Tuning an antibody against human galectin-12

Galectin-12 is a human member of the galectin family, and its galectin domain was the target here. The site was a stretch of beta strands and the loops around them, and the binder was an antibody Fv with a heavy chain (HC) and a light chain (LC).

Target sequence: YVTTIFGGLHAGKMVMLQGVVPLDAHRFQVDFQCGCSLCPRPDIAFHFNPRFHTTKPHVICNTLHGGRWQREARWPHLALRRGSSFLILFLFGNEEVKVSVNGQHFLHFRYRLPLSHVDTLGIFGDILVEAVGFL

Starting design: VH: QVQLVQSGAEVKKPGASVKVSCKASGYTFLDYSMHWVRQAPGQGLEWMGYIRIVDIITKYAQNFQDRVTMTRDTSISTAYMELSRLRSDDTAVYYCAREISTPDGDYIAYWGQGTTVTVSS VL: DIVMSQSPSSLSASVGDRVTITCKSSQSRSYYVGSPLYLAWYQQKPGKSPKLLIYWVFTRASGVPDRFSGSGSGTDFTLTISSLQPEDFATYYCQQYGGVYTFGQGTKLEIK

The predicted pose of the binder on its target:
């Protein structure tokens, strides 16, 4: 799924993602992008990448800038479960985005690129997307 | 120092089965899927399937679905591919291969040395 | 299933030449507006296992020289070797992931 974030992002905005993780899920990602060009590849202000297929499921967060992945931020546990429905909220603050899963705080990520440049939401991989909301 | 060391060459008759082993070292065996790819003489690469080591989920290419079984033994860090009801056109080099995890997905990156299987009457 | 067609099936070139190999998917890949492009290129020398060169259309794998580059979108993808070296004589495969893994039939590169 790919969609435009009408009006872009700023502090006080929230993005809601509702869906289901399949039983055989491998990984998925949610990308908050600065544009939608094919080549060159757009910058990704916030890459949120849950990974289920290891002995210790975890989340990788990162930024793509100028075609290069930056320093990984790793969160060693995962609030999402294979075979379960979920509600993820991305709460954009002044200096960081906070992520909650099913009503509980999960992680935060300090911006490395200007939030005001984000205008595109990308969602890829092993989930069934039921709803996306912009609040 | 990721290493994948495969079992030796096999000669089989039509109708038989073959089981190729792939011993992994230099990494956490449970953390990566193992792929199997074959190459007939003078031909290109043909993906057969993979096994997800941590939970034994398998996925097979459609034309092997009925004849291939992929397994593993975590106590000796070894993956196996068994191909049954062999035909002469199953003569090929069989590779095991491990993926790498990138921000942009998982890609086959580390390959074993290959195991030659010859099927002749 | 997706079919990957490579062109040409073989070619000859001299050291220092610019070489272009194309790969066409039977199905338009879902990309753009941030879609992941699960397309890779592999090099295989005679008697050797394949080696990953390029992943995600344009990203060079570790240790791959700058003369190798990938491009493309939609159904059409290209591997370019900007200045051919003697060690680049090999067979090259494109490969995509879309639920299953599918290799192209290969392009044999011979040095004149």
């Amino acid at each position: 799924y790919v969609t435009t974030i009408f009006g872009g992002l700023h502090a006080g905005k929230m993005v809601m993602l509702q869906g289901v993780v399949p039983l055989d899920a491998h990984r998925f990602q949610v990308d908050f992008q600065c544009g939608c060009s094919l080549c060159p590849r757009p910058d990704i202000a916030f890459h949120f990448n849950p990974r289920f297929h290891t002995t210790k499921p975890h989340v990788i967060c990162n930024t793509l800038h100028g075609g290069r992945w930056q320093r990984e931020a790793r969160w060693p546990h995962l609030a999402l479960r294979r075979g379960s429905s979920f509600l993820i909220l991305f709460l954009f603050g002044n200096e960081e985005v906070k992520v909650s899963v099913n009503g509980q705080h999960f992680l935060h990520f300090r911006y490395r690129l200007p939030l005001s440049h984000v205008d595109t939401l990308g969602i890829f991989g092993d989930i069934l997307v039921e709803a996306v909301g912009f609040l | 120092q990721v290493q994948l060391v495969q079992s030796g060459a096999e000669v089989k008759k039509p109708g038989a089965s073959v089981k190729v082993s792939c011993k992994a070292s230099g990494y956490t065996f449970l953390d990566y899927s193992m792929h199997w790819v074959r190459q007939a003489p003078g031909q290109g690469l043909e993906w057969m399937g993979y096994i997800r080591i941590v939970d034994i989920i398998t996925k097979y290419a459609q034309n092997f679905q009925d004849r291939v079984t992929m397994t593993r033994d975590t106590s000796i860090s070894t993956a196996y591919m068994e191909l049954s009801r062999l035909r002469s056109d199953d003569t090929a080099v069989y590779y095991c291969a491990r993926e790498i995890s990138t921000p942009d997905g998982d890609y086959i990156a580390y390959w074993g040395q290959g195991t030659t299987v010859t099927v002749s009457s | 299933d997706i079919v990957m067609s490579q062109s040409p099936s073989s070619l000859s070139a001299s050291v220092g030449d610019r070489v272009t190999i194309t790969c066409k998917s039977s199905q338009s890949r879902s990309y753009y507006v941030g879609s992941p492009l699960y397309l890779a290129w592999y090099q295989q020398k005679p008697g050797k296992s394949p080696k990953l060169l390029i992943y995600w259309v344009f990203t060079r794998a570790s240790g791959v020289p700058d003369r190798f580059s990938g491009s493309g979108s939609g159904t059409d993808f290209t591997l370019t070797i900007s200045s051919l070296q003697p060690e680049d004589f090999a067979t090259y495969y494109c490969q995509q992931y879309g639920g299953v893994y599918t290799f192209g039939q290969g392009t044999k590169l011979e040095i004149k």

All structures and changes in binding were computed, and none was checked by experiment. Numbering runs sequentially along each chain. Antibody residues carry an HC or LC label, and unlabelled residues belong to the target. Each trial applied script-chosen substitutions to the best design so far, the incumbent.

In trial 1, the variant with HC D104M and LC P36F behaved as an improved binder in the prediction. HC Met104 kept the packing against Trp69 but gave up a hydrogen bond to it and a salt bridge to Arg41. LC Phe36 lay against Phe124, as the proline had, and also reached Gln29, while LC Ser35 and LC Trp56 gained contacts. The broader light chain footprint may have outweighed the lost bonds. This variant became the incumbent.

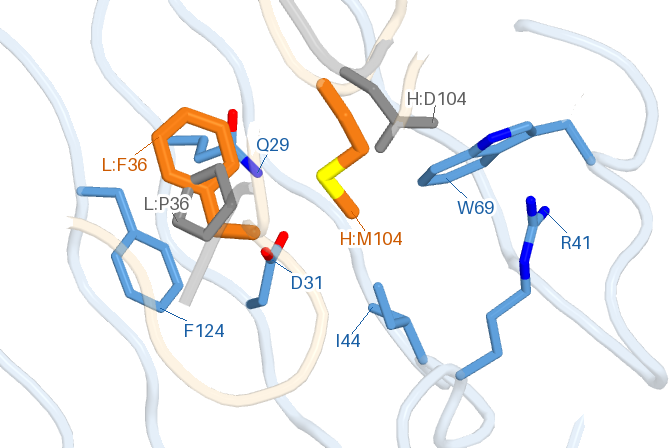
HC D104M and LC P36F, with old side chains in gray, new ones in orange, and target residues including Gln29, Arg41, Trp69 and Phe124 in blue. Throughout, dashed lines are the polar contacts of just the one model drawn; the discussion ignores those that don't recur across predictions.

Trial 2 checked HC R52M, I56G and M104D with LC F36S in silico, and the set looked like an upgrade. HC Arg52 had hydrogen-bonded to His26 and the backbone of Asp24 and Ala25, but sat near the similarly charged Arg82. Methionine instead nestled against Asp24, His26 and His53, plausibly relieving that repulsion. HC Asp104 recovered its salt bridge, LC Ser36 let go of the target, and HC position 56 had no stable contact before or after.

The antibody also shifted, trading the recent light chain gains for contacts from HC Ser33 to His26 and from HC Tyr50 and HC Lys59 to Asp24. All four substitutions were carried forward, overwriting both from trial 1.

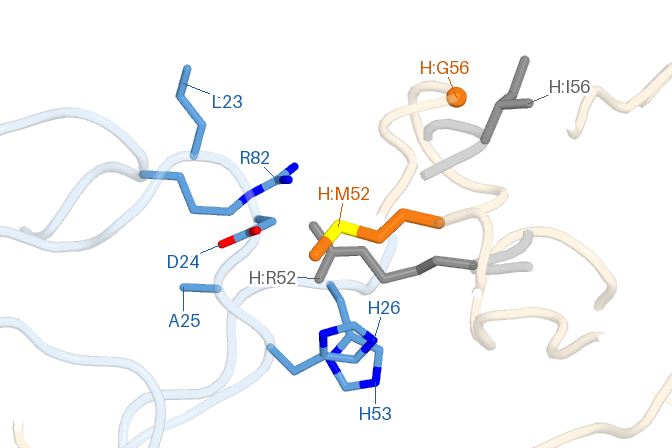
HC R52M and I56G, shown with target Asp24, Ala25, His26, His53 and Arg82.

In trial 3, the predicted consequence of HC V54A and T102S was greatly weakened binding. HC Val54 had rested against His53, Thr54 and Thr55, and the smaller alanine no longer reached His53. Hydrogen bonds from HC Asp31 to Thr55 and from HC Ser33 to His26 also disappeared, although others formed. HC Ser102 kept the backbone bond to Arg27, so a looser hold on the His53 to Thr55 loop is the more visible explanation, but either substitution could have contributed.

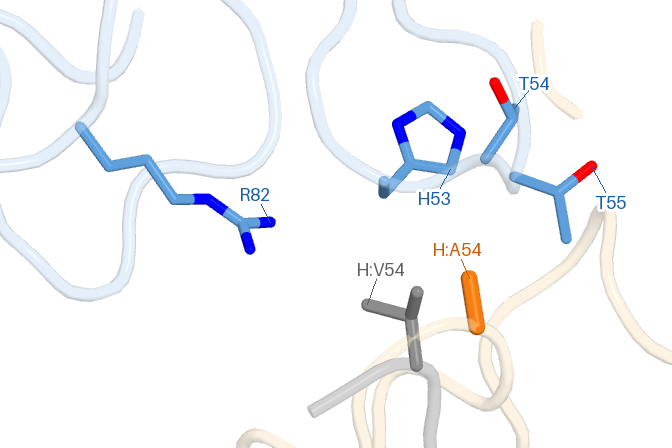
HC V54A, shown with target His53, Thr54, Thr55 and Arg82.

Judged against the incumbent, HC P103E and LC Y31H in trial 4 conferred essentially no change in modelled binding. HC Glu103 retained the proline's contacts with Arg27 and Trp69 and added a backbone hydrogen bond to His47, but brought its negative charge near Glu72. LC His31 leaned on Leu128 as the tyrosine had. Repulsion may have cancelled the benefit of several new backbone bonds, and the incumbent stayed.

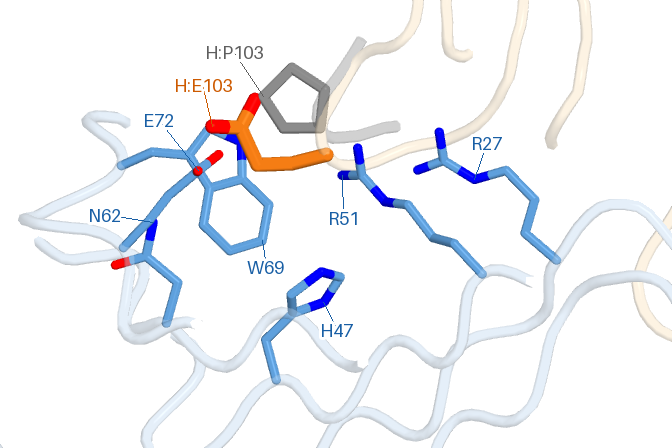
HC P103E, shown with target Arg27, His47, Trp69 and Glu72.

The trial 5 variant, HC K59I, S101W and P103Q with LC W56L, behaved as a severely compromised binder in the model. HC Trp101 gained a hydrogen bond to His53, and HC Gln103 bonded to His47 and Glu72. However, HC Ile59 could not keep the lysine's salt bridge to Asp24, HC position 103 lost its backbone bond to Arg27, and LC Leu56 fell short of Phe124. The antibody moved on the site, and the new contacts apparently did not repay the old ones.

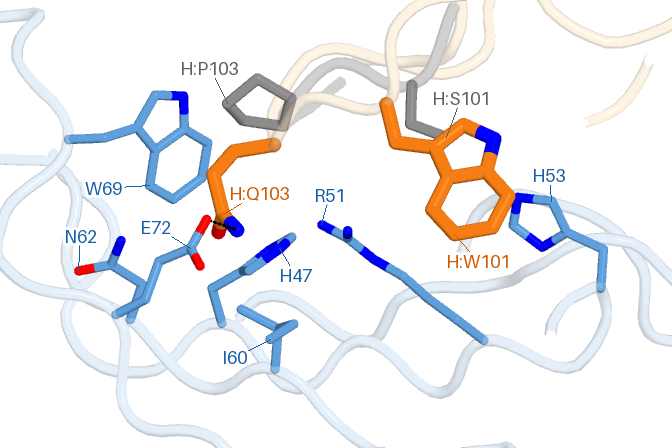
HC P103Q and S101W, shown with target His47, His53, Trp69 and Glu72.

Trial 6 put HC M52L and V54N through the calculation, and they looked like a downgrade. Leucine touched the same target residues as methionine. Asparagine gained a hydrogen bond to the Thr54 backbone but left Thr55, and the bonds from HC Asp31 to Thr55 and HC Ser33 to His26 vanished again. As in trial 3, this suggests that valine helped seat the loop, although it was never replaced alone.

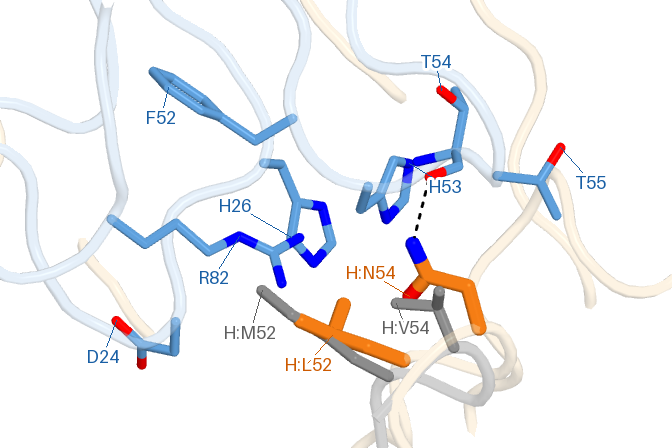
HC M52L and V54N, shown with target Asp24, His26, His53, Thr54 and Thr55.

For HC D104E and LC Y97L in trial 7, the computed consequence was weakened binding. The longer HC Glu104 preserved the Arg41 salt bridge and reached Trp69. LC Tyr97 had both packed against and hydrogen-bonded to Asp126, whereas leucine, with no ring or hydroxyl, made no lasting contact. That loss is a plausible cause, along with lost packing at Asp24, Arg41 and Leu128.

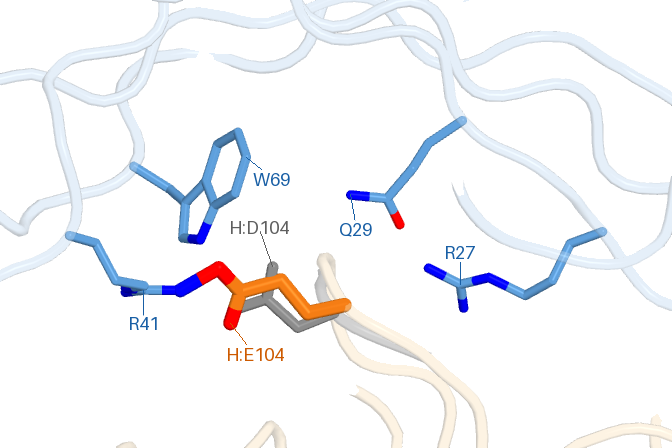
HC D104E, shown with target Arg27, Gln29, Arg41 and Trp69.

Set against the incumbent, HC L30R and T102Y in trial 8 conferred improved predicted binding. HC Leu30 had rested on Thr55, while arginine only grazed that loop, and HC Tyr102 made the same backbone bond to Arg27 as threonine. HC Gly105 added a backbone bond to Arg27, and HC Val54 slipped off Thr55. These small changes do not clearly explain the gain. Both substitutions joined the incumbent.

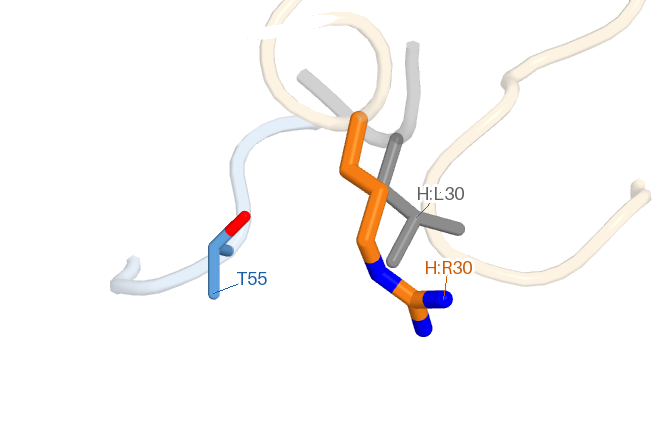
HC L30R, shown with target Thr55.

In trial 9, the variant carrying HC Y50V and LC Y31N was modelled as roughly equivalent to the new incumbent. HC Val50 still touched His26 but lacked the tyrosine's hydrogen bond to the Asp24 backbone, and LC Asn31 largely withdrew from Leu128. Bonds from HC Ser33 to His26 and HC Lys59 to Asp24 went too. New hydrogen bonds to His53 and Gln29 may have compensated. Neither substitution was kept.

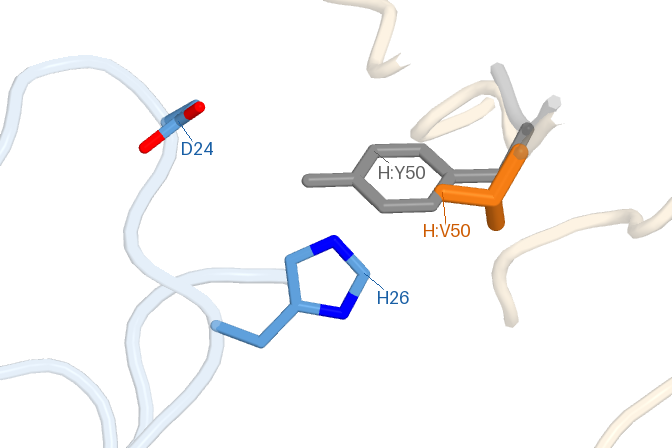
HC Y50V, shown with target Asp24 and His26.

Checked in silico, HC S33P and M52I in trial 10 looked like a step down. Proline exchanged the serine's hydrogen bond to His26 for packing against His53. Isoleucine only skimmed the surface where methionine had fitted against Asp24, His26 and His53, perhaps because a shorter, branched chain could not follow its contour. HC Asp31 also switched from Thr55 to Thr54.

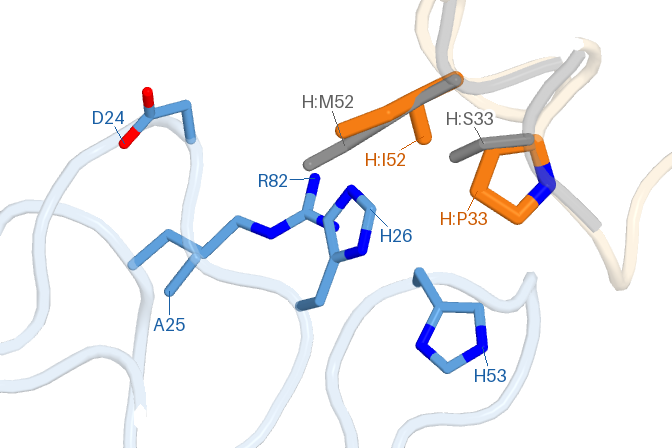
HC M52I and S33P, shown with target Asp24, His26, His53 and Arg82.

The expected consequence of trial 11, HC R30L, S101Y and Y102S with LC Y38F, was much weaker binding. HC Leu30 returned to Thr55, and HC Ser102 held the backbone bond to Arg27. HC Tyr101 engaged His53, but HC Met52, HC Val54 and HC Glu99 all lost contacts with it, suggesting that the bulky ring displaced them. LC Phe38 kept its packing but, lacking a hydroxyl, lost the bond to the Gly125 backbone.

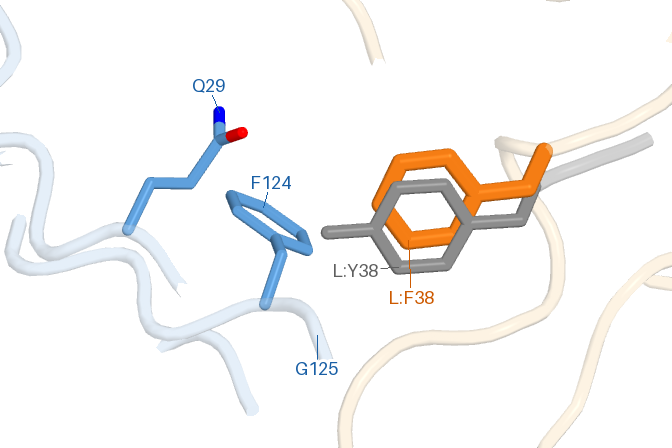
LC Y38F, shown with target Gln29, Phe124 and Gly125.

Compared with the incumbent, HC M52G and Y102S with LC V33A and Y38F in trial 12 conferred sharply diminished binding in the prediction. Glycine erased the methionine's packing, while HC Ser102 again kept its backbone bond. LC Val33 had fitted against Tyr1, Ile123 and Val129. Alanine touched Ile123 and Phe124 instead, and its backbone bond moved from Gly125 to Ile127. LC Phe38 lost Gly125 as well. Thinner packing on both chains probably contributed.

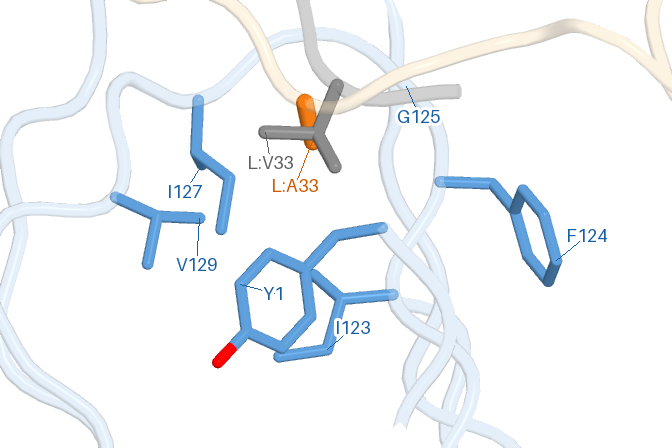
LC V33A, shown with target Tyr1, Ile123, Phe124, Gly125, Ile127 and Val129.

In trial 13, the variant with HC D31Q and LC G34I behaved as a compromised binder in the calculation. HC Asp31 had hydrogen-bonded to both the side chain and backbone of Thr55. Glutamine kept the side chain bond and leaned on Thr54, but lost the backbone bond. LC Ile34 hardly met the target, like the glycine before it, although replacing glycine can alter a loop's shape. The shorter aspartate may have suited Thr55 better.

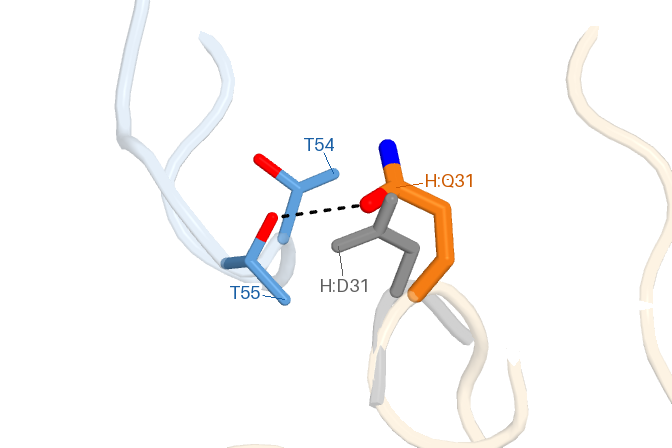
HC D31Q, shown with target Thr54 and Thr55.

Trial 14 examined HC R30T and I57G computationally, and the pair looked like a downgrade. HC Thr30 formed hydrogen bonds to Thr55 that arginine had not, but HC Asp31 lost its bond to that residue's backbone. Glycine removed the packing of HC Ile57 against Asp24, and HC Met52 left Asp24 too. Those losses seem to have outweighed the new bonds.

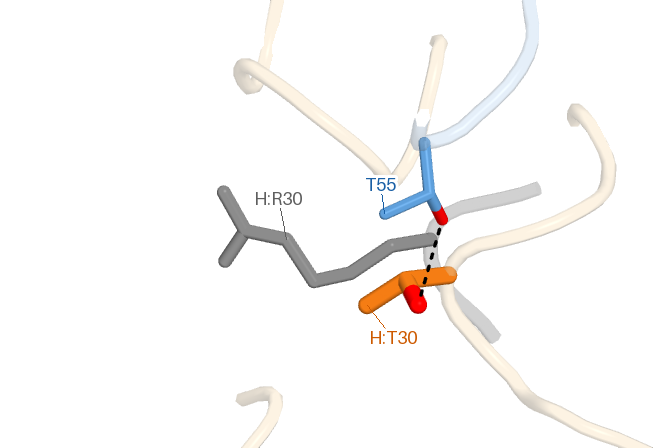
HC R30T, shown with target Thr55.

The best design overall was the incumbent from trial 8, carrying HC L30R, R52M, I56G and T102Y and LC P36S. It was predicted to bind far better than the starting design, with a confidently modelled interface.

Final design: VH: QVQLVQSGAEVKKPGASVKVSCKASGYTFRDYSMHWVRQAPGQGLEWMGYIMIVDGITKYAQNFQDRVTMTRDTSISTAYMELSRLRSDDTAVYYCAREISYPDGDYIAYWGQGTTVTVSS VL: DIVMSQSPSSLSASVGDRVTITCKSSQSRSYYVGSSLYLAWYQQKPGKSPKLLIYWVFTRASGVPDRFSGSGSGTDFTLTISSLQPEDFATYYCQQYGGVYTFGQGTKLEIK

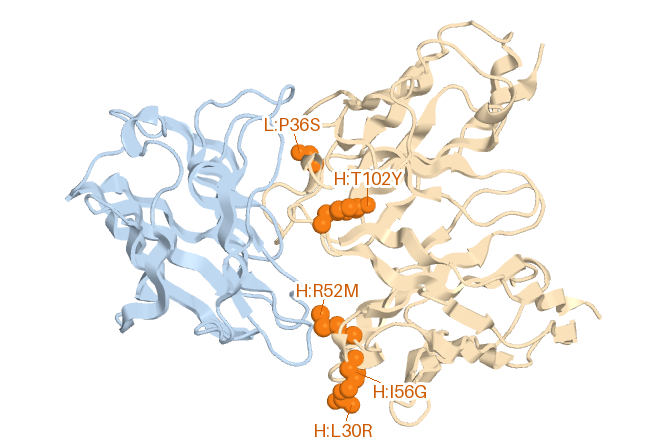
The final complex, with the target in pale blue, the antibody in pale orange, and side chains that differ from the start as orange spheres.

Because substitutions always came in groups, the lessons for single positions are inferences. Around Asp24, His26 and the His53 to Thr55 loop, the predictions favored uncharged packing from a flexible HC Met52, flanked by HC Val54 and HC Ile57. They also favored a short hydrogen-bond acceptor, HC Asp31, at Thr55. The target's arginines were met by acids, with HC Asp55 at Arg82, HC Asp104 at Arg41 and HC Asp106 at Arg27, although an improved variant did without the Arg41 bridge. Arg27 was also held by the backbone of the third HC binding loop. On the light chain, the favored design placed hydrophobic LC Val33 against Ile123 and Val129, aromatic LC Trp56 against Phe124, and hydrogen-bonding LC Tyr38 and LC Tyr97 at Gly125 and Asp126.

The predictions leaned against a positive charge at HC position 52, smaller side chains at HC positions 52, 54 and 57, and bulky rings at HC position 101. Serine at HC position 102 appeared only in much poorer variants, for no reason evident in its contacts. Above all, they favored preserving the snug packing and the hold of HC Asp31 on Thr55 over trading these for new hydrogen bonds elsewhere.